# Shaping a nanobody against a Halorubrum PKD domain protein

The target is a PKD domain-containing protein from Halorubrum, possibly just one domain of it: MDSLADLALGDVNLFNETEDVLTGTVTITGPGDETVLSESFELPPESDDEDTNENSDEDGVTAYEDVWTEPGTYEASVELDSESEVQGESTASESISIDNTSEEMLAIAFGMEEVDDAIGFMVGESLSDFAQA

The starting binder is a nanobody, numbered sequentially along its chain: QVQLVESGGGLVQAGGSLRLSCAASGRIRRRDLIGWFRQAPGKEREFVAVVTYSGASTDYAHSVKGRFTISRDNAKNTVYLQMNSLKPEDTAVYYCAVFSPFIPDPSYYYWGQGTQVTVSS

Predicted starting complex, target first:
């Protein structure tokens, strides 16, 4: 039941929490210094409910599947284009550890109020891991 | 800002069923999770169930797996908890919460006021 196809998210997920369209590049380097993801993105802000349908790829979320190739330490980086600064930041990077390549997800959020960083990184493997009591 | 109102609690005999509802007002973001938690008298609050914004993915505490089902009506801002095969140890105040996976501190979650579930033997 808990396959990755059922999660609605991929191995790497970008969330645009700002009110602006963000453009840039996401790059992930694997444990062997190989590039496992290198993609340009144009990510509109999250849309309101009245305009949501299955063709709304501009809902402030982009997901990439089949990124993790093996367990180990990955380097994730984002470089925003010159017009796409978030709170004055245009680049960010984070070293992340992936132990379970079939379940773990990286989330990268731009402009999220709840964190101090303009560009935040979070890793988790199951929904219950995110729920603190 | 999000406001949450739980309903559907009550008194039920062991083996019975209840369905809780959590009506949300305000905007829930696509990266948010919606969950149910519970707190019995004299005990710490504990996780019960969680669902994604889309409703496509769920997870459960071991103690309720197979008996409880969480769901979200995507056309409405409402999350449900179907509780079957209820036991006296399920007696608690049940809380709905909306939270970000990036914020692992429950004091920053949006919490409802809770609904009492009492399961008698």

The site has an acidic side and a greasier one. Arginines in the binder's CDR1 face target E17, E46, D48, D59 and E114. CDR3 lies against target A107, M112 and M122, while CDR2 and the framework join it around the target helix running from L127 to A131.

Every complex here is a model, and every binding outcome is a prediction drawn from those models. Each step mutates the baseline, the best design so far, and is compared with it.

## CDR1 and CDR3

Step 1 is R27->H + R29->N. Binder R27 forms a salt bridge with target D48 and a hydrogen bond to the E46 backbone, while R29 pairs with target E17. Predicted affinity is essentially unchanged, so the baseline stays. Both replacements only graze the acidic patch, and the pose shifts. Neither arginine seems indispensable in this pose.

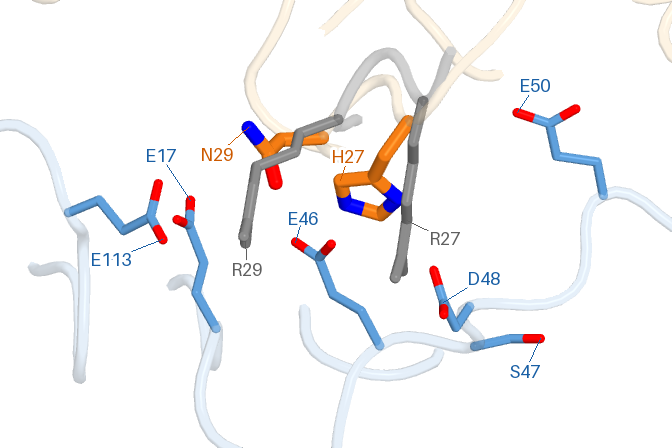
R27->H + R29->N near target E17, E46 and D48, with old side chains in gray, new ones in orange and target residues in blue. Dashes in these pictures mark polar contacts in a single prediction; the discussion ignores those that don't recur across predictions.

Step 2 makes S100->N + P104->R in CDR3, where the serine just brushes target M112 and the proline skims target Q132. Predicted affinity increases, and the pair enters the baseline. N100 remains at the fringe, but R104 lies against target D129 and F130 and forms a salt bridge with D129. That charge pairing is a plausible explanation, though the two mutations' effects cannot be separated.

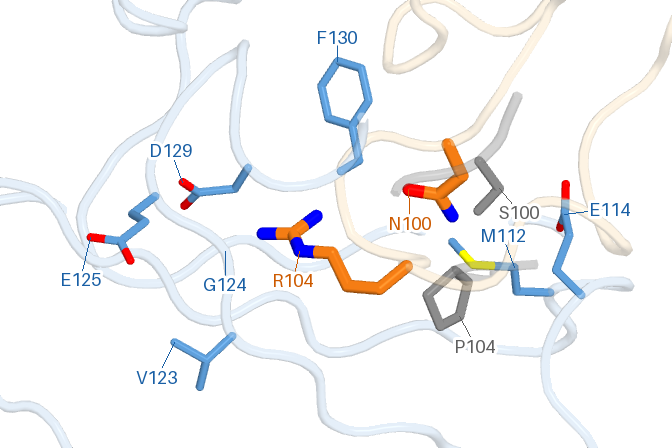
S100->N + P104->R beside target M112, E114, D129 and F130.

In step 3, L33->F replaces a leucine resting on target L4, L127 and F130. The change makes no real difference to predicted affinity and is left behind. The ring keeps L127 and F130 but loses L4, apparently trading one workable hydrophobic fit for another.

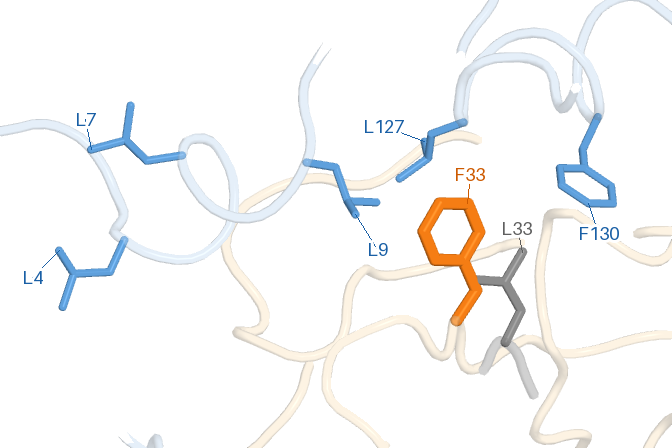
L33->F among target L4, L127 and F130.

Step 4 combines D59->W + F102->I. Binder D59 has only a glancing contact with target S128, whereas F102 sits among target L9, F15, M105, A107, M122 and G124. Predicted affinity decreases sharply, and the pair is dropped. The model cannot place this variant reliably. A short, branched isoleucine may fill the hydrophobic patch poorly, or tryptophan may crowd the helix.

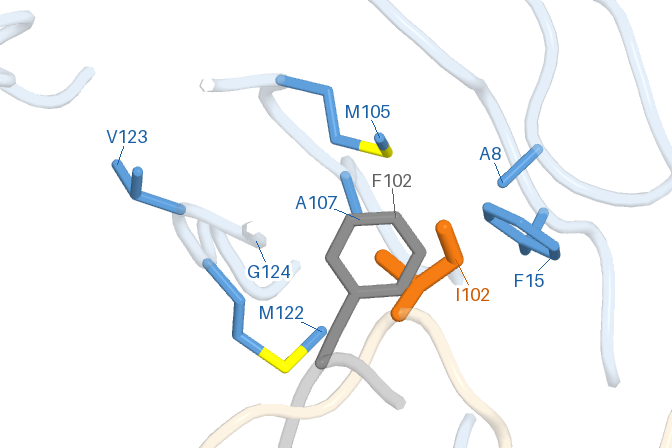
F102->I with target F15, M105, A107 and M122.

Step 5, R27->K, changes an arginine that now bridges to target E19 and D48 and hydrogen-bonds to the E46 backbone. Predicted affinity holds steady, and the baseline keeps arginine. Lysine retains only the D48 salt bridge, which suggests that the arginine's extra contacts add little.

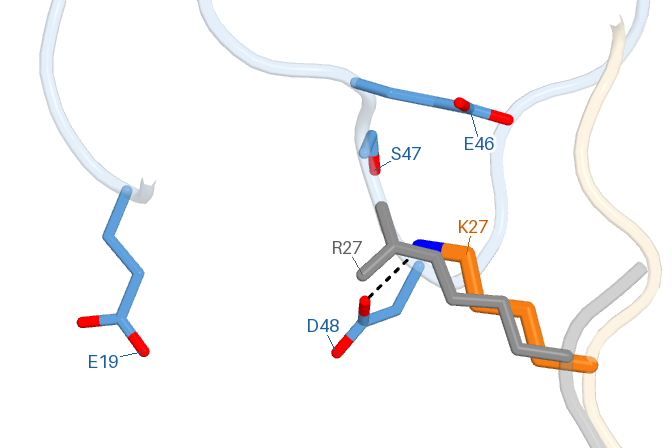
R27->K near target E19, E46 and D48.

## CDR2 and the base of CDR3

Step 6 brings S54->L + F99->V. Both old residues are marginal, with S54 grazing target D6 and F99 grazing target F130. The result is a large increase in predicted affinity, and this becomes the baseline.

The nanobody settles into a shifted pose. L54 lies against target D57, and V99 lightly touches target F130 and A131. Further away, binder R27 gains a salt bridge to target E46, and R30 picks up target F15 and the backbone of target D59. The benefit may come from reseating the whole binder, and neither mutation can claim it alone.

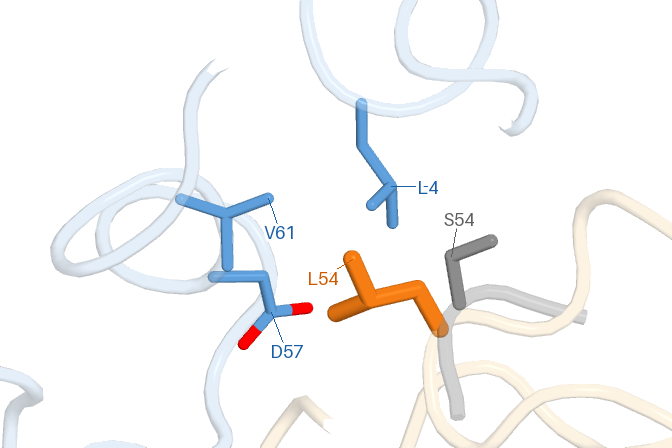
S54->L near target L4, D57 and V61, with the old binder overlaid on the new pose.

Step 7 is N100->Y, at a position that hardly reaches target M112 and E114. Predicted affinity decreases steeply, so asparagine stays. Tyrosine does press against E114, but the pose moves, and the R27 and R30 contacts just gained disappear. The bulky ring probably makes its local contact at the expense of the wider fit.

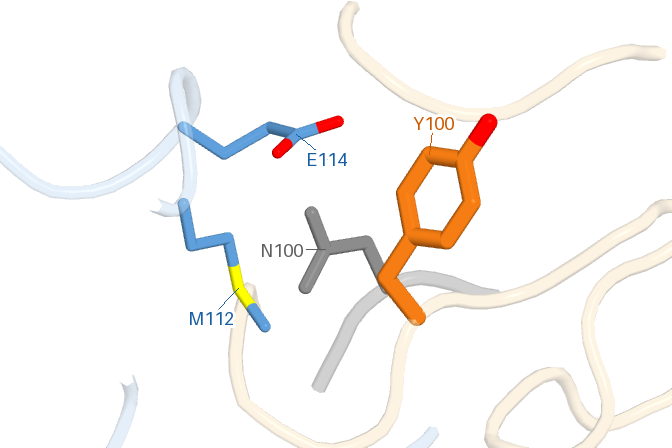
N100->Y beside target M112 and E114.

## The acidic patch and the helix

Step 8 pairs R29->S + L33->F. In this baseline, R29 forms salt bridges with target E17 and E46, and L33 rests on target F130. A large decrease in predicted affinity follows, and neither mutation is kept. S29 offers only a hydrogen bond to E46, while F33 reaches target L9, L127 and F130 in a shifted pose.

Since L33->F was neutral earlier, the lost salt bridges are the natural suspect. But the pose has changed since then, and position 29 tolerated asparagine in step 1, so the cause remains uncertain.

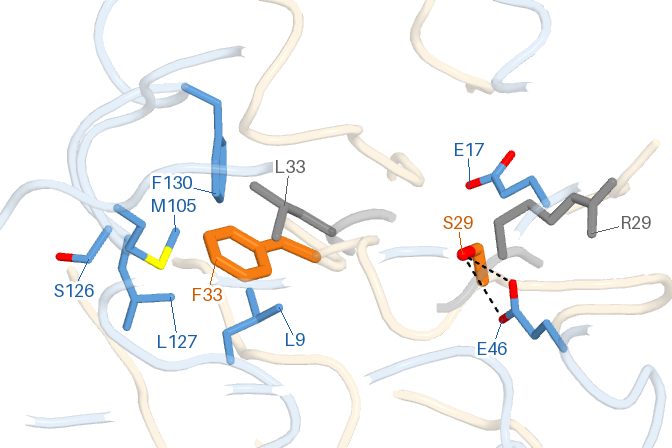
R29->S + L33->F with target E17, E46, L9, L127 and F130.

Step 9 makes R30->S. This arginine lies against target F15, E46 and V61, bonds through its own backbone to E46, and engages target D59 with a salt bridge and a hydrogen bond. Predicted affinity stays level, and the baseline is unchanged. Serine keeps the F15 contact and the backbone bond, and adds a hydrogen bond to E46. The main chain may matter more here than the positive charge.

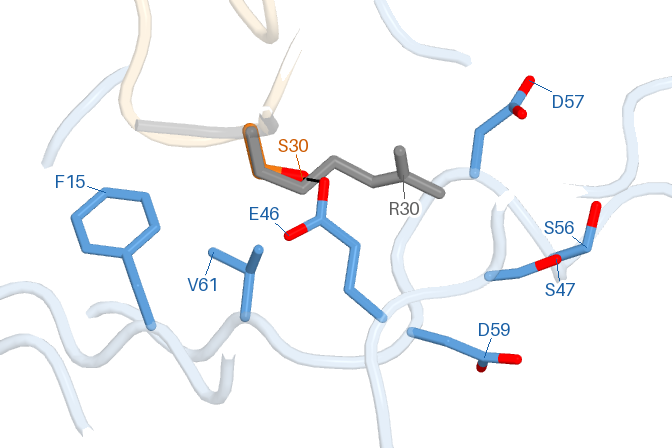
R30->S near target F15, E46, D59 and V61.

Step 10 is R104->H. In the current pose, the arginine rests on target F130 and hydrogen-bonds to the backbone of target V123. There is no clear change in predicted affinity, so R104 remains. Histidine merely brushes V123, but as the pose shifts, binder F102 finds target F15, M105 and G124, which may compensate.

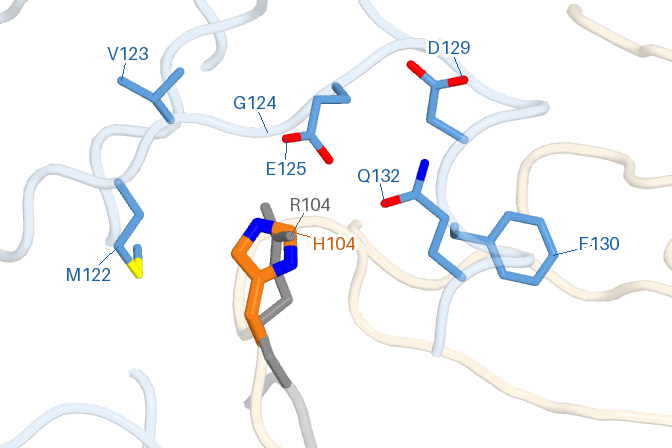
R104->H near target V123, D129 and F130.

Step 11 combines R27->N + R31->S. R27 pairs with target E46 and lies against D48. R31 covers target F15 and M112 and forms salt bridges with E17 and E114. Predicted affinity comes out about the same, and the pair is not adopted.

N27 makes no lasting contact, while S31 keeps F15 and hydrogen-bonds to E17. In the shifted pose, binder R29 leaves E17 and E46 to pair with E114. The loop seems able to reassign its remaining arginines among the target's many acids.

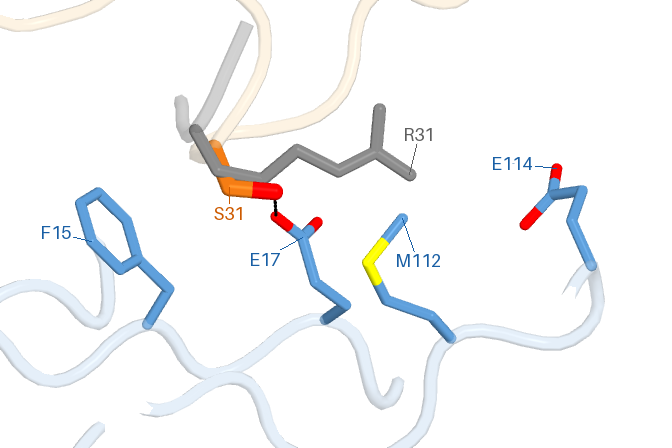
R31->S with target F15, E17, M112 and E114.

Step 12 applies R29->S + D59->P. R29 bridges target E17 and E46, and binder D59 now lies against target L127 and hydrogen-bonds to both the side chain and backbone of S128. Predicted affinity decreases heavily, leaving the baseline in place. The pose shifts, S29 makes hydrogen bonds where there were salt bridges, and P59 keeps only L127. Polar contacts are given up at two separate parts of the site, and either loss could be responsible.

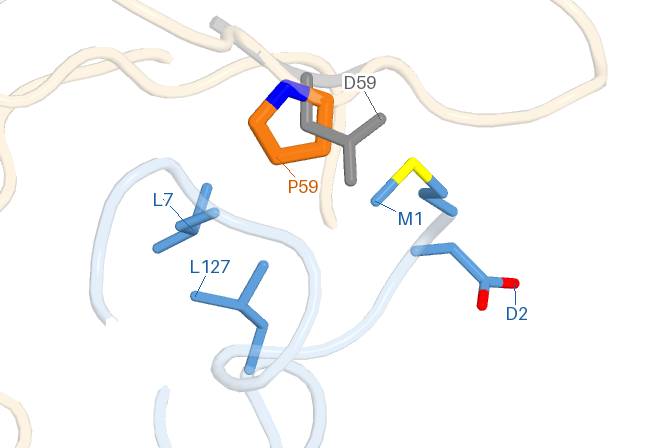
D59->P near target L7 and L127, with the old binder overlaid on the new pose.

Step 13 is R29->I + R30->E, changing the neighbors that together engage target F15, E17, E46, D59 and V61. Predicted affinity decreases drastically, and the variant is set aside. No dependable pose emerges. Serine was tolerated at position 30, so losing that arginine alone is an unlikely explanation. Putting a negative charge among acids, with no R29 to offset it, is a likelier one.

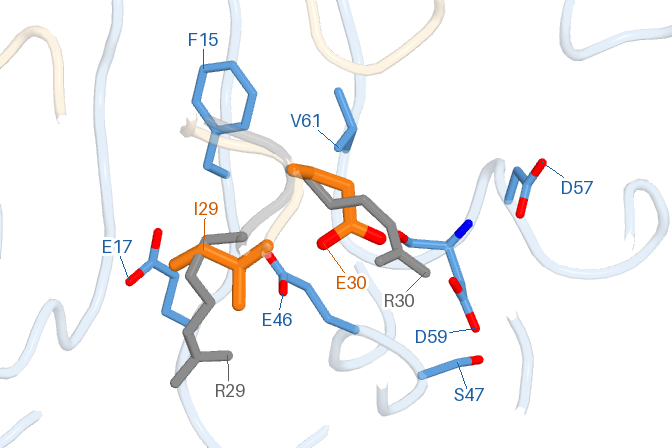
R29->I + R30->E near target E17, E46 and D59, with the variant overlaid on the earlier design's pose.

## The strand face and the surrounding loops

Step 14, F102->M, changes the residue lying across target A107, A109, M112, G120, F121 and M122. This time predicted affinity increases, and methionine joins the baseline. It touches the same residues as the ring did. Elsewhere, binder R104 regains its salt bridge with target D129, and R29 reaches target E113. A flexible, unbranched chain may follow this surface more easily and let the neighboring residues settle.

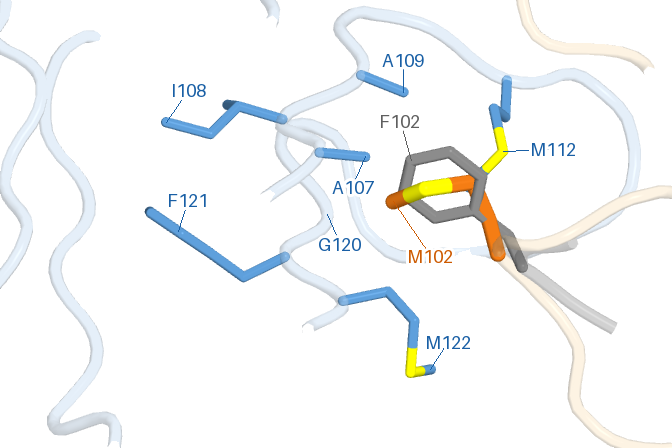
F102->M against target A107, A109, M112 and M122.

Step 15 makes R29->I + N100->P. R29 now pairs with target E17, E46 and E113, while N100 still skims target M112 and E114. Predicted affinity decreases by a wide margin, and both mutations are discarded. The model finds no convincing placement. Isoleucine cannot pair with the acids, and proline may distort CDR3, but their effects cannot be told apart.

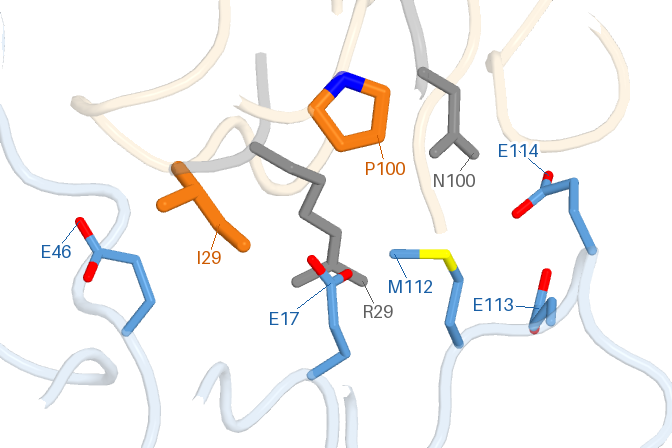
R29->I + N100->P near target E17, E46, M112 and E114.

Step 16 is R31->G + Y53->R. R31 lies on target F15 and bridges E17 and E114, whereas Y53 has no consistent target contact. The decrease in predicted affinity is large, so the baseline stands. Here too the binding pose is uncertain. Glycine lacks the side chain that let serine hydrogen-bond to E17 in step 11, and it may loosen CDR1. The change at position 53 could also contribute.

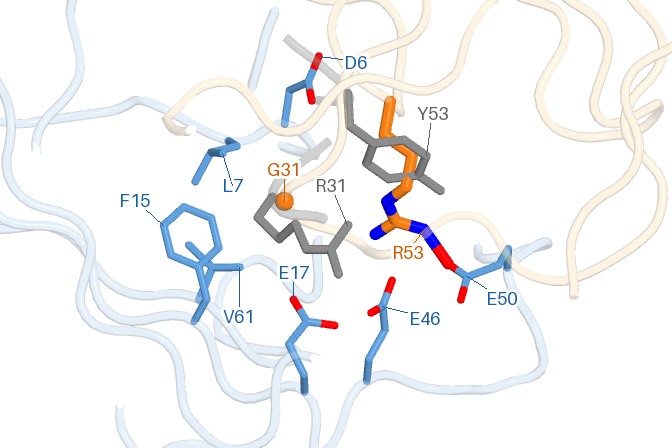
R31->G + Y53->R with target D6, F15 and E17.

Step 17, T52->S, removes a methyl group from a residue in contact with target L9 and L127. Predicted affinity increases, and the mutation is kept. Serine touches both leucines only lightly, but binder L54 now reaches L9, and R104 lies against target D129. The smaller side chain may make room for L54 to sit more snugly.

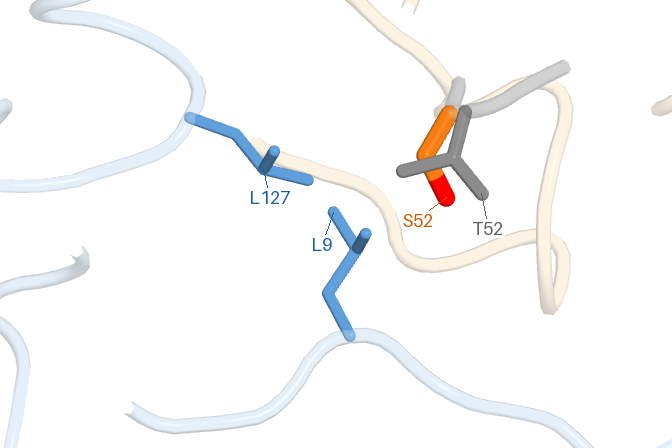
T52->S beside target L9 and L127.

## What this target wants

The best design carries T52->S + S54->L + F99->V + S100->N + F102->M + P104->R. Its modeled interface is confident, and its predicted affinity is far above that of the starting nanobody.

Its sequence is: QVQLVESGGGLVQAGGSLRLSCAASGRIRRRDLIGWFRQAPGKEREFVAVVSYLGASTDYAHSVKGRFTISRDNAKNTVYLQMNSLKPEDTAVYYCAVVNPMIRDPSYYYWGQGTQVTVSS

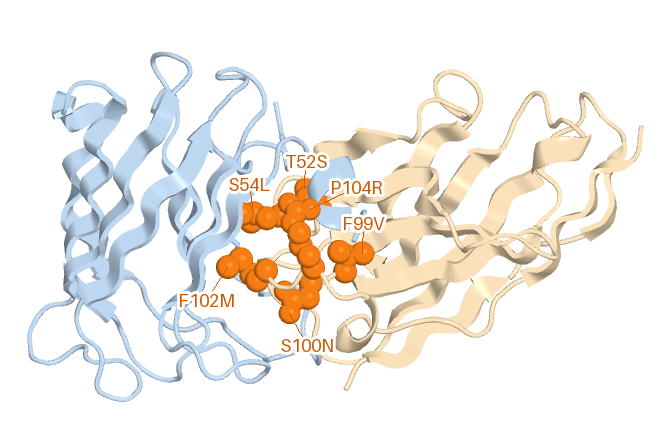
The final complex, with the target in pale blue, the binder in pale orange and side chains that differ from the start as orange spheres.

The predictions favor a positively charged CDR1 facing target E17, E46, D48 and E114. Binder positions 27, 30 and 31 each accept certain polar replacements, but not all changes are safe. R29 is the one to keep: after the pose shift of step 6, every variant replacing it has much lower predicted affinity, although each also carries a second mutation.

In CDR3, the predictions favor methionine at 102, spread over the target strands around A107, A109 and M122. Position 100 suits a modest side chain such as asparagine. Arginine at 104 pairs with target D129, though histidine does about as well in the one baseline where it is tried.

In CDR2, a small serine at 52 goes with a leucine at 54 that covers target L7, L9 and V61. Around the target helix, binder L33, F47, V50, V99 and P101 provide hydrophobic contact, and binder D59 hydrogen-bonds to target S128.

The clearest thing to avoid is a bulky tyrosine at 100. Paired mutations also argue, less directly, against an acid at 30, glycine at 31, arginine at 53, tryptophan or proline at 59, proline at 100 and isoleucine at 102. Across the site, the predictions favor side chains that suit the pose of the whole binder, even when they make fewer contacts themselves.